# Fitting a nanobody to a face of β-strands

A surface made of β-strands poses a chemical problem: much of its backbone is already hydrogen-bonded, so a binder must work with exposed side chains and neighboring loops. Here that surface mixes aromatic, polar and charged residues, and burying a polar group without a partner is costly. It belongs to a carboxypeptidase-like regulatory domain-containing protein from Burkholderiales.

Target sequence, possibly a single domain: MNRNIVQGRVLDEAGKPVAGAYVTVQADEGQVQDIASITTSEGRFRLSLPRGGFSVFATTKTGMHGMIHLSEFNVERFSPIIHLHC

Starting nanobody: QVQLQESGGGLVQPGGSLRLSCAASGFTPGIGIMGWFRQAPGKEREFVAASWRYFGITNYADSVKGRFTISTDNAKNTVYLQMNSLNSGDTAVYYCAAMTIPSSRYRSAGVYDYWGQGTQVTVSS

Modelled complex:
């Protein structure tokens, strides 16, 4: 069973890193459970994802949120940036 | 604190429809997912539907897919469950639930932070 390591960043609308954002996923097909990450002081997150495509969601307790889609064809070479909006 | 209040339950004939409502009050800006669970006597509480507040995403249990529709009115902090084509297997107490931090485990009751008191739905001829 192969898993892809996805490392990315969460930024606010001004492009500043957002620490403490909660990052989770929904698989394009099927279900995944217990996949979550919390961004570092530099807004970085790391996920271990099974094969397939995913929508990746970032939220904060104050209601900022954003998402990005990772296809199964680019997930291993892509360093996603998620921009949060109010 | 968030408080949830369900309404709209009742007695309905097989094939009928009901619409449940769940109003949230208190600190609601932090709610990321609202959902519905149900519990029949002697059974565990089971997932019915969820709505991801900011992302327009809805998810359904297979047993209700195509018959039930979850929707929201964010201005009123209210989630709805439209239940159509009801059958006796839908008889249960329906609970509204909410979580602050969206989780891939949204089908598990254990990840939800807030719960309503429940509303009874009974499907009988």
């Amino acid at each position: 069973m192969n898993r892809n390591i996805v490392q990315g960043r969460v930024l606010d609308e001004a492009g500043k890193p957002v620490a403490g954002a909660y990052v989770t996923v929904q698989a394009d097909e099927g279900q995944v459970q217990d996949i979550a990450s919390i961004t570092t002081s530099e807004g970085r997150f790391r996920l271990s994802l099974p094969r397939g495509g995913f929508s990746v969601f970032a939220t904060t307790k104050t209601g900022m949120h954003g998402m990005i889609h990772l296809s199964e064809f680019n997930v291993e070479r892509f360093s996603p940036i998620i921009h949060l909006h109010c | 604190q968030v408080q949830l209040q369900e309404s709209g339950g009742g007695l309905v004939q097989p094939g009928g429809s009901l619409r449940l409502s769940c109003a949230a009050s208190g600190f609601t800006p932090g709610i990321g997912i609202m959902g519905w669970f149900r519990q029949a006597p002697g059974k565990e509480r089971e997932f019915v539907a969820a709505s991801w507040r900011y992302f327009g995403i809805t998810n359904y249990a297979d047993s209700v897919k195509g018959r039930f529709t979850i929707s929201t009115d964010n201005a009123k902090n209210t989630v709805y469950l439209q239940m159509n084509s009801l059958n006796s297997g839908d008889t249960a107490v329906y609970y509204c639930a909410a979580m602050t931090i969206p989780s891939s485990r949204y089908r598990s009751a254990g990840v939800y932070d807030y719960w309503g008191q429940g509303t009874q739905v009974t499907v009988s001829s």

Numbering is sequential along each chain, not by an antibody scheme. All structures and binding effects here, however plausible, are computed rather than measured. Each candidate mutates the incumbent, the best design so far, and is compared with it.

## P29F+W52R

Binder P29 grazes target G63, while W52 rests on target T24 and F57. What happens with phenylalanine and arginine in their places?

Predicted binding is weaker. Neither new residue can be placed reliably, so the contacts offer no explanation, and neither mutation can be singled out.

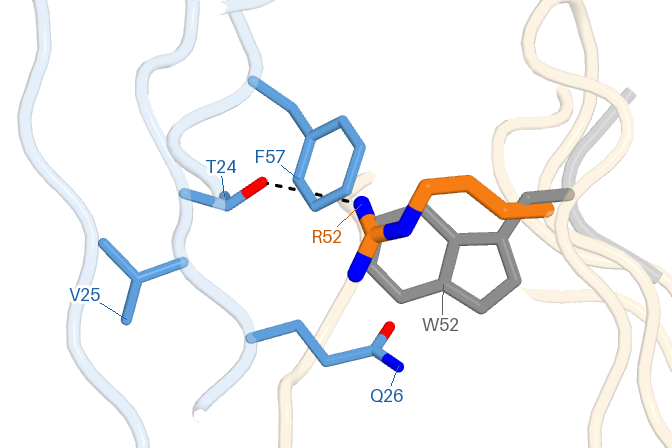
W52R near target T24, V25, Q26 and F57, with the old side chain gray, the new one orange and target residues blue. Dashes in these pictures mark polar contacts in a single prediction; the discussion ignores those that don't recur across predictions.

## Y54R+R107N

Binder Y54 lies against target G63 and H65, and R107 hydrogen-bonds to target Q31. How do arginine and asparagine compare?

Predicted binding is about the same, so the incumbent stays. R54 keeps only the H65 contact, while N107 hydrogen-bonds to target Q31 and Q33. Gains and losses may cancel.

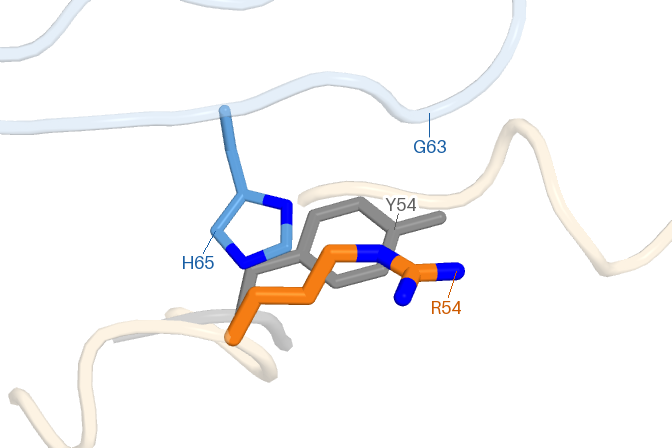
Y54R with target G63 and H65.

## W52S

What does serine do in place of the binder tryptophan covering target T24 and F57?

Predicted binding hardly changes, and W52 stays. S52 makes no lasting contact, but binder P102 shifts toward target Y22 and T24, and binder G30 gains a backbone hydrogen bond to target K61. This rearrangement may offset the missing ring.

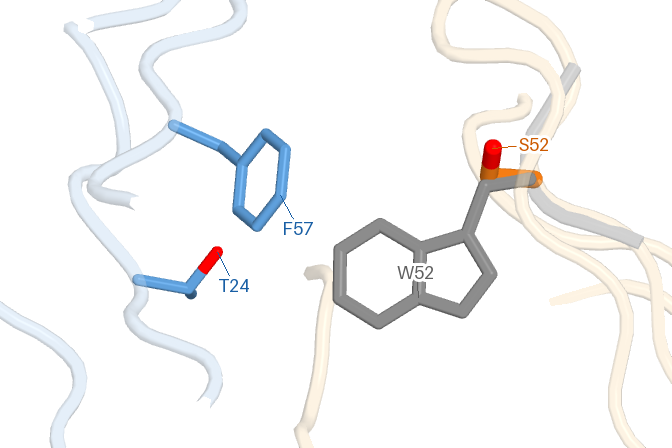
W52S with target T24 and F57.

## R107Y

Binder R107 touches and hydrogen-bonds to target Q31. How does tyrosine fare?

The predicted stability of the complex is essentially unchanged, so R107 remains. Y107 leans on Q31 and hydrogen-bonds to the target V32 backbone, while binder S104 loses its bond to target D34, apparently an even trade.

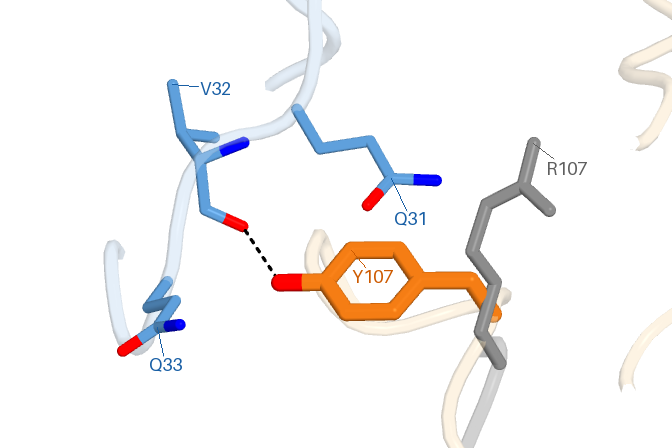
R107Y with target Q31, V32 and Q33.

## Y54L+N59Y

Binder Y54 contacts target G63 and H65, and N59 only brushes target Q26. What follows from leucine at 54 and tyrosine at 59?

This candidate is predicted to bind more tightly and becomes the incumbent. L54 sits against H65 and bonds to it through its own backbone. Y59 reaches Q26 with both surface contact and a hydrogen bond. These gains seem to outweigh contacts lost by binder S104 and R107, though either mutation could be responsible.

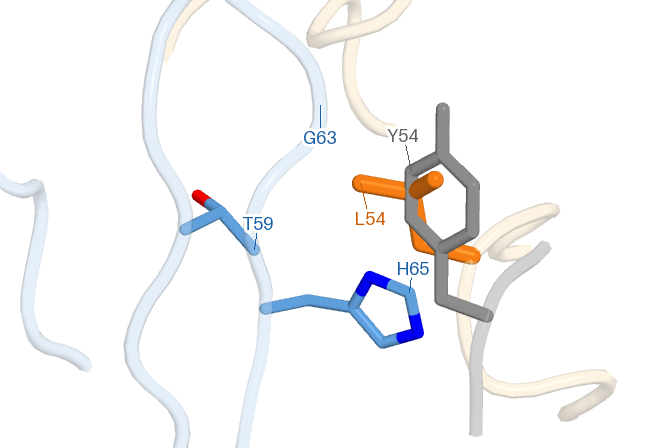
Y54L with target T59, G63 and H65.

## L54A

Binder L54 meets target H65 with close contact and a backbone hydrogen bond. What if it shrinks to alanine?

The mutation is predicted to destabilize the complex. A54 keeps both interactions, so the contacts alone do not explain this. A methyl group probably buries less surface than leucine does.

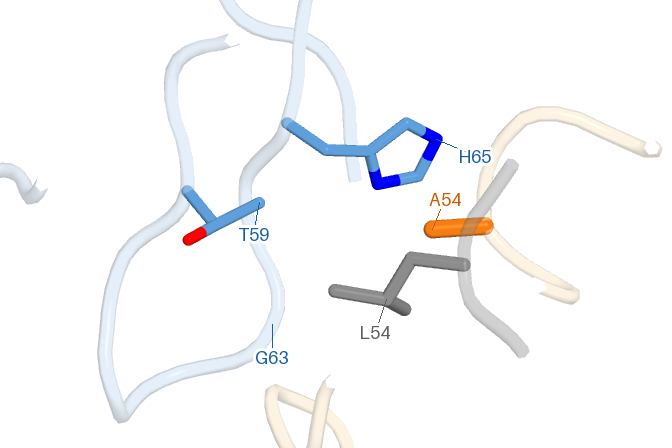
L54A with target T59, G63 and H65.

## G30D

Binder G30 skims target T60, K61 and G63. What does aspartate bring?

Predicted binding is weaker. D30 finds no stable partner, despite the lysine in that target loop. Glycine may allow a backbone shape or close approach that aspartate hinders.

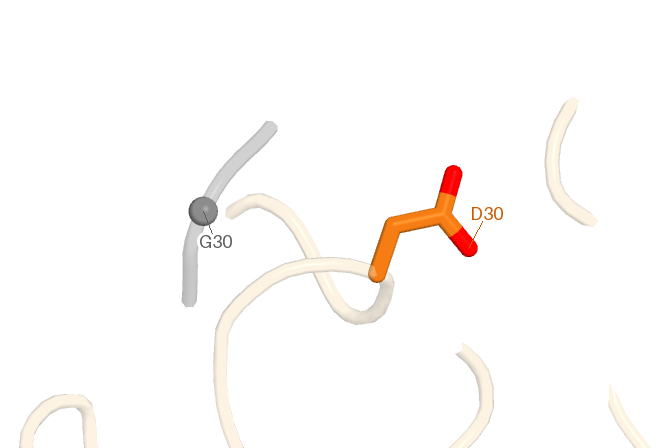
G30D, with the old binder laid onto the new pose and no target residue close enough to draw.

## R107W

In the incumbent, binder R107 only grazes target Q31. What difference does tryptophan make?

The prediction shows little difference, and the mutation is not kept. W107 rests against Q31, but covering this polar side chain apparently earns little.

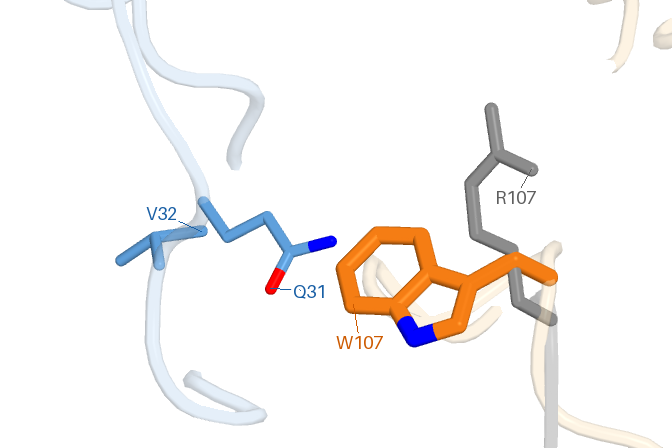
R107W with target Q31 and V32.

## S104M

Binder S104 lightly touches target T24, V25 and the stretch from V32 to I35. How does the longer, less polar methionine fare?

It is predicted to stabilize the complex and joins the incumbent. M104 only brushes target T24, V25, Q26 and D34, and binder Y59 loses its close fit against Q26, so the contacts do not explain the gain. A flexible side chain may loosely fill space that serine leaves open.

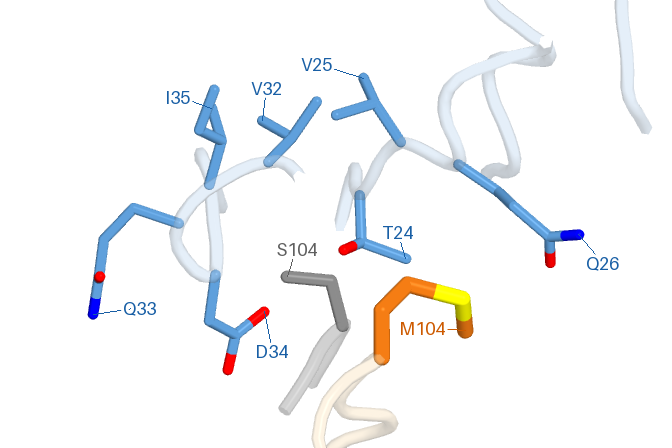
S104M with target T24, V25, Q26 and V32 to I35.

## I57V+Y59T

Binder I57 rests on target F57, and binder Y59 hydrogen-bonds to target Q26. What happens when both are shortened?

Predicted binding is much weaker. Neither new residue holds a contact, and binder L54 loses its backbone bond to target H65. Both side chains probably fall short of their partners, although their separate costs are unknown.

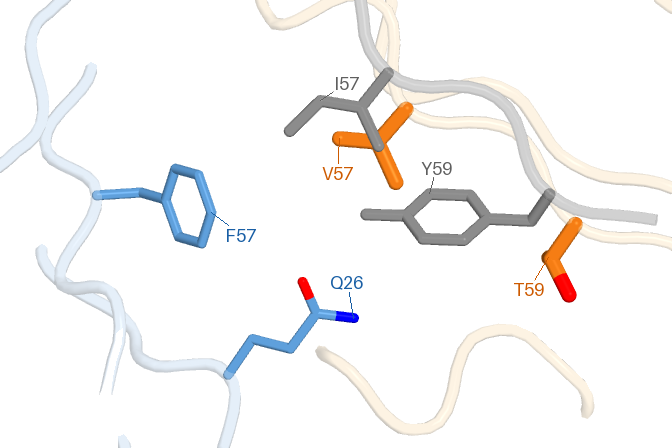
I57V+Y59T with target Q26 and F57.

## P29S+L54F

Binder P29 skims target K61, T62 and G63, while L54 now contacts target T59, G63 and H65. How do serine and phenylalanine compare?

Predicted binding stays level, and the incumbent stands. S29 touches T62 and hydrogen-bonds to the backbone of K61 and G63. F54 keeps G63 and H65 but gives up T59 and the backbone bond to H65. The changes may offset each other.

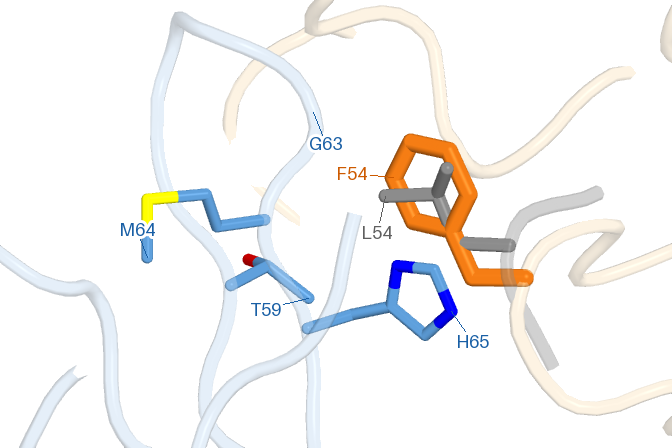
L54F with target T59, G63, M64 and H65.

## P102Y

Binder P102 makes only glancing contact with target Y22 and T59. What does tyrosine do here?

The candidate is predicted to bind far more weakly. Y102 reaches target T24, but binder S103 and R105 lose target D34, and L54 loses target T59. Proline's ring restricts the backbone and may hold CDR3 in a useful shape.

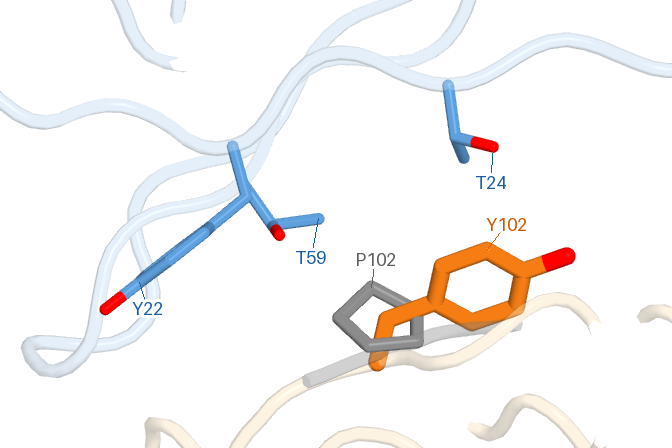
P102Y with target Y22, T24 and T59.

## R105F

Binder R105 lies against target D34. What is the effect of phenylalanine?

Predicted binding weakens. F105 touches target V32 and D34, but binder S103 loses its hydrogen bond to D34. A nonpolar ring probably suits this carboxylate less well than a positive side chain.

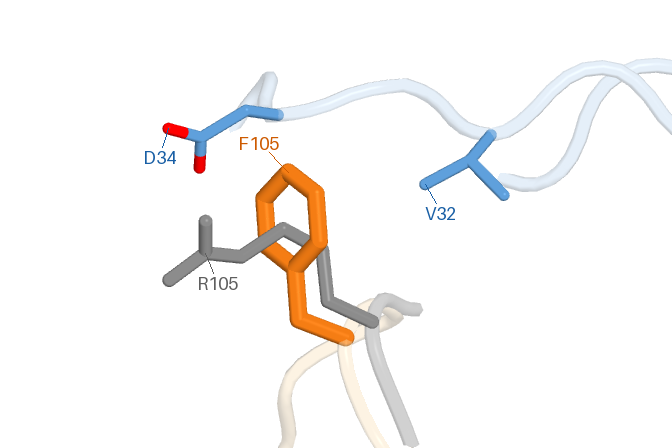
R105F with target V32 and D34.

## Y59R

Binder Y59 hydrogen-bonds to target Q26. How does arginine, another hydrogen-bond donor, compare?

The swap is predicted to destabilize the complex. R59 merely grazes Q26, and the backbone bonds from binder G30 to target K61 and binder L54 to target H65 disappear. A rigid ring may position its donor better than a flexible chain can.

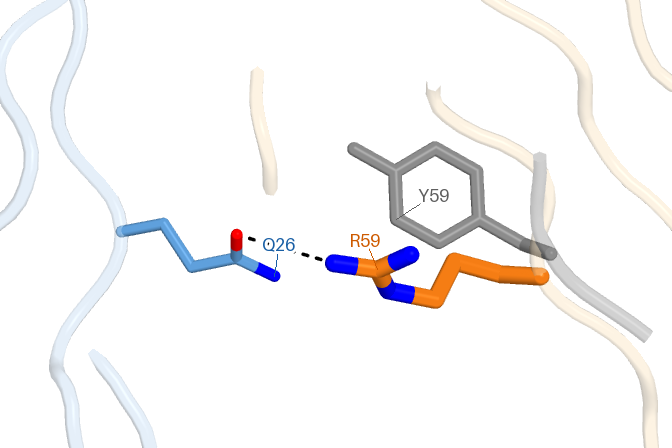
Y59R with target Q26.

## I57V+M104L

Binder I57 contacts target F57, and M104 brushes target T24, V25, Q26 and D34. What comes of valine and leucine?

This candidate is predicted to bind much more weakly. L104 settles against V25 and Q26, but V57 again loses F57. I57V is the suspect, being shared with I57V+Y59T, though it is never tested alone.

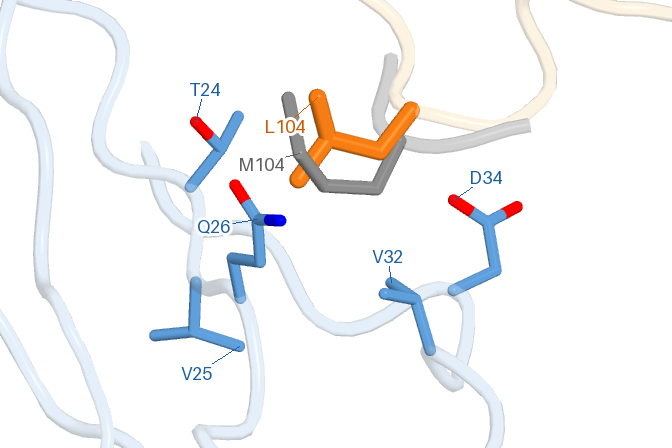
M104L with target T24, V25, Q26, V32 and D34.

## P102T

Binder P102 sits lightly beside target Y22 and T59. How does threonine, close to it in size, fare?

Predicted binding is far weaker, and T102 holds no lasting contact. With tyrosine also costly, the likely issue is loss of proline's backbone constraint rather than bulk alone.

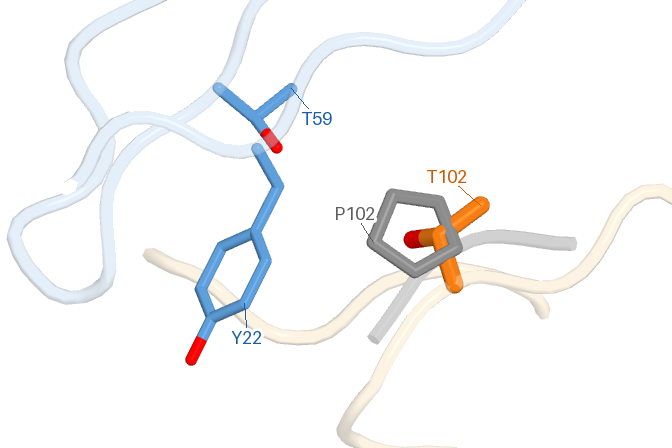
P102T with target Y22 and T59.

## What this target wants

The best design carries Y54L+N59Y+S104M: QVQLQESGGGLVQPGGSLRLSCAASGFTPGIGIMGWFRQAPGKEREFVAASWRLFGITYYADSVKGRFTISTDNAKNTVYLQMNSLNSGDTAVYYCAAMTIPSMRYRSAGVYDYWGQGTQVTVSS

It is predicted to bind much more tightly than the starting nanobody, with moderate confidence in the modelled interface.

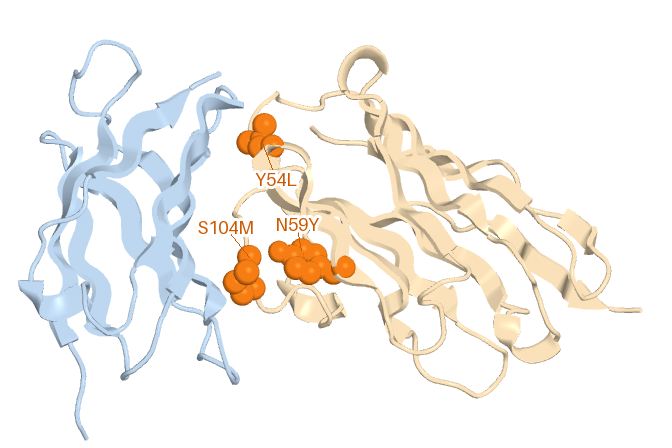
The final complex, with the target pale blue, the binder pale orange and side chains that differ from the start as orange spheres.

The predictions favor a largely nonpolar CDR2 over target F57, T59 and H65. Binder 54 suits leucine, which outperforms alanine, and isoleucine is the safer choice at 57. Binder F55 covers this patch and I101 meets target Y22, though neither is varied. At binder 59, tyrosine reaches target Q26 better than arginine does.

In CDR3, the predictions favor proline at 102, methionine over serine at 104, and arginine at 105, which joins S103 in engaging target D34. In CDR1, they favor glycine at 30, whose backbone bonds to target K61. Binder 107 tolerates varied side chains, and 52 accepts serine despite tryptophan's contacts.

The changes predicted to be worth avoiding are replacing P102, shortening 57 and 59 together, putting aspartate at 30, and setting phenylalanine at 105 against the target's carboxylate.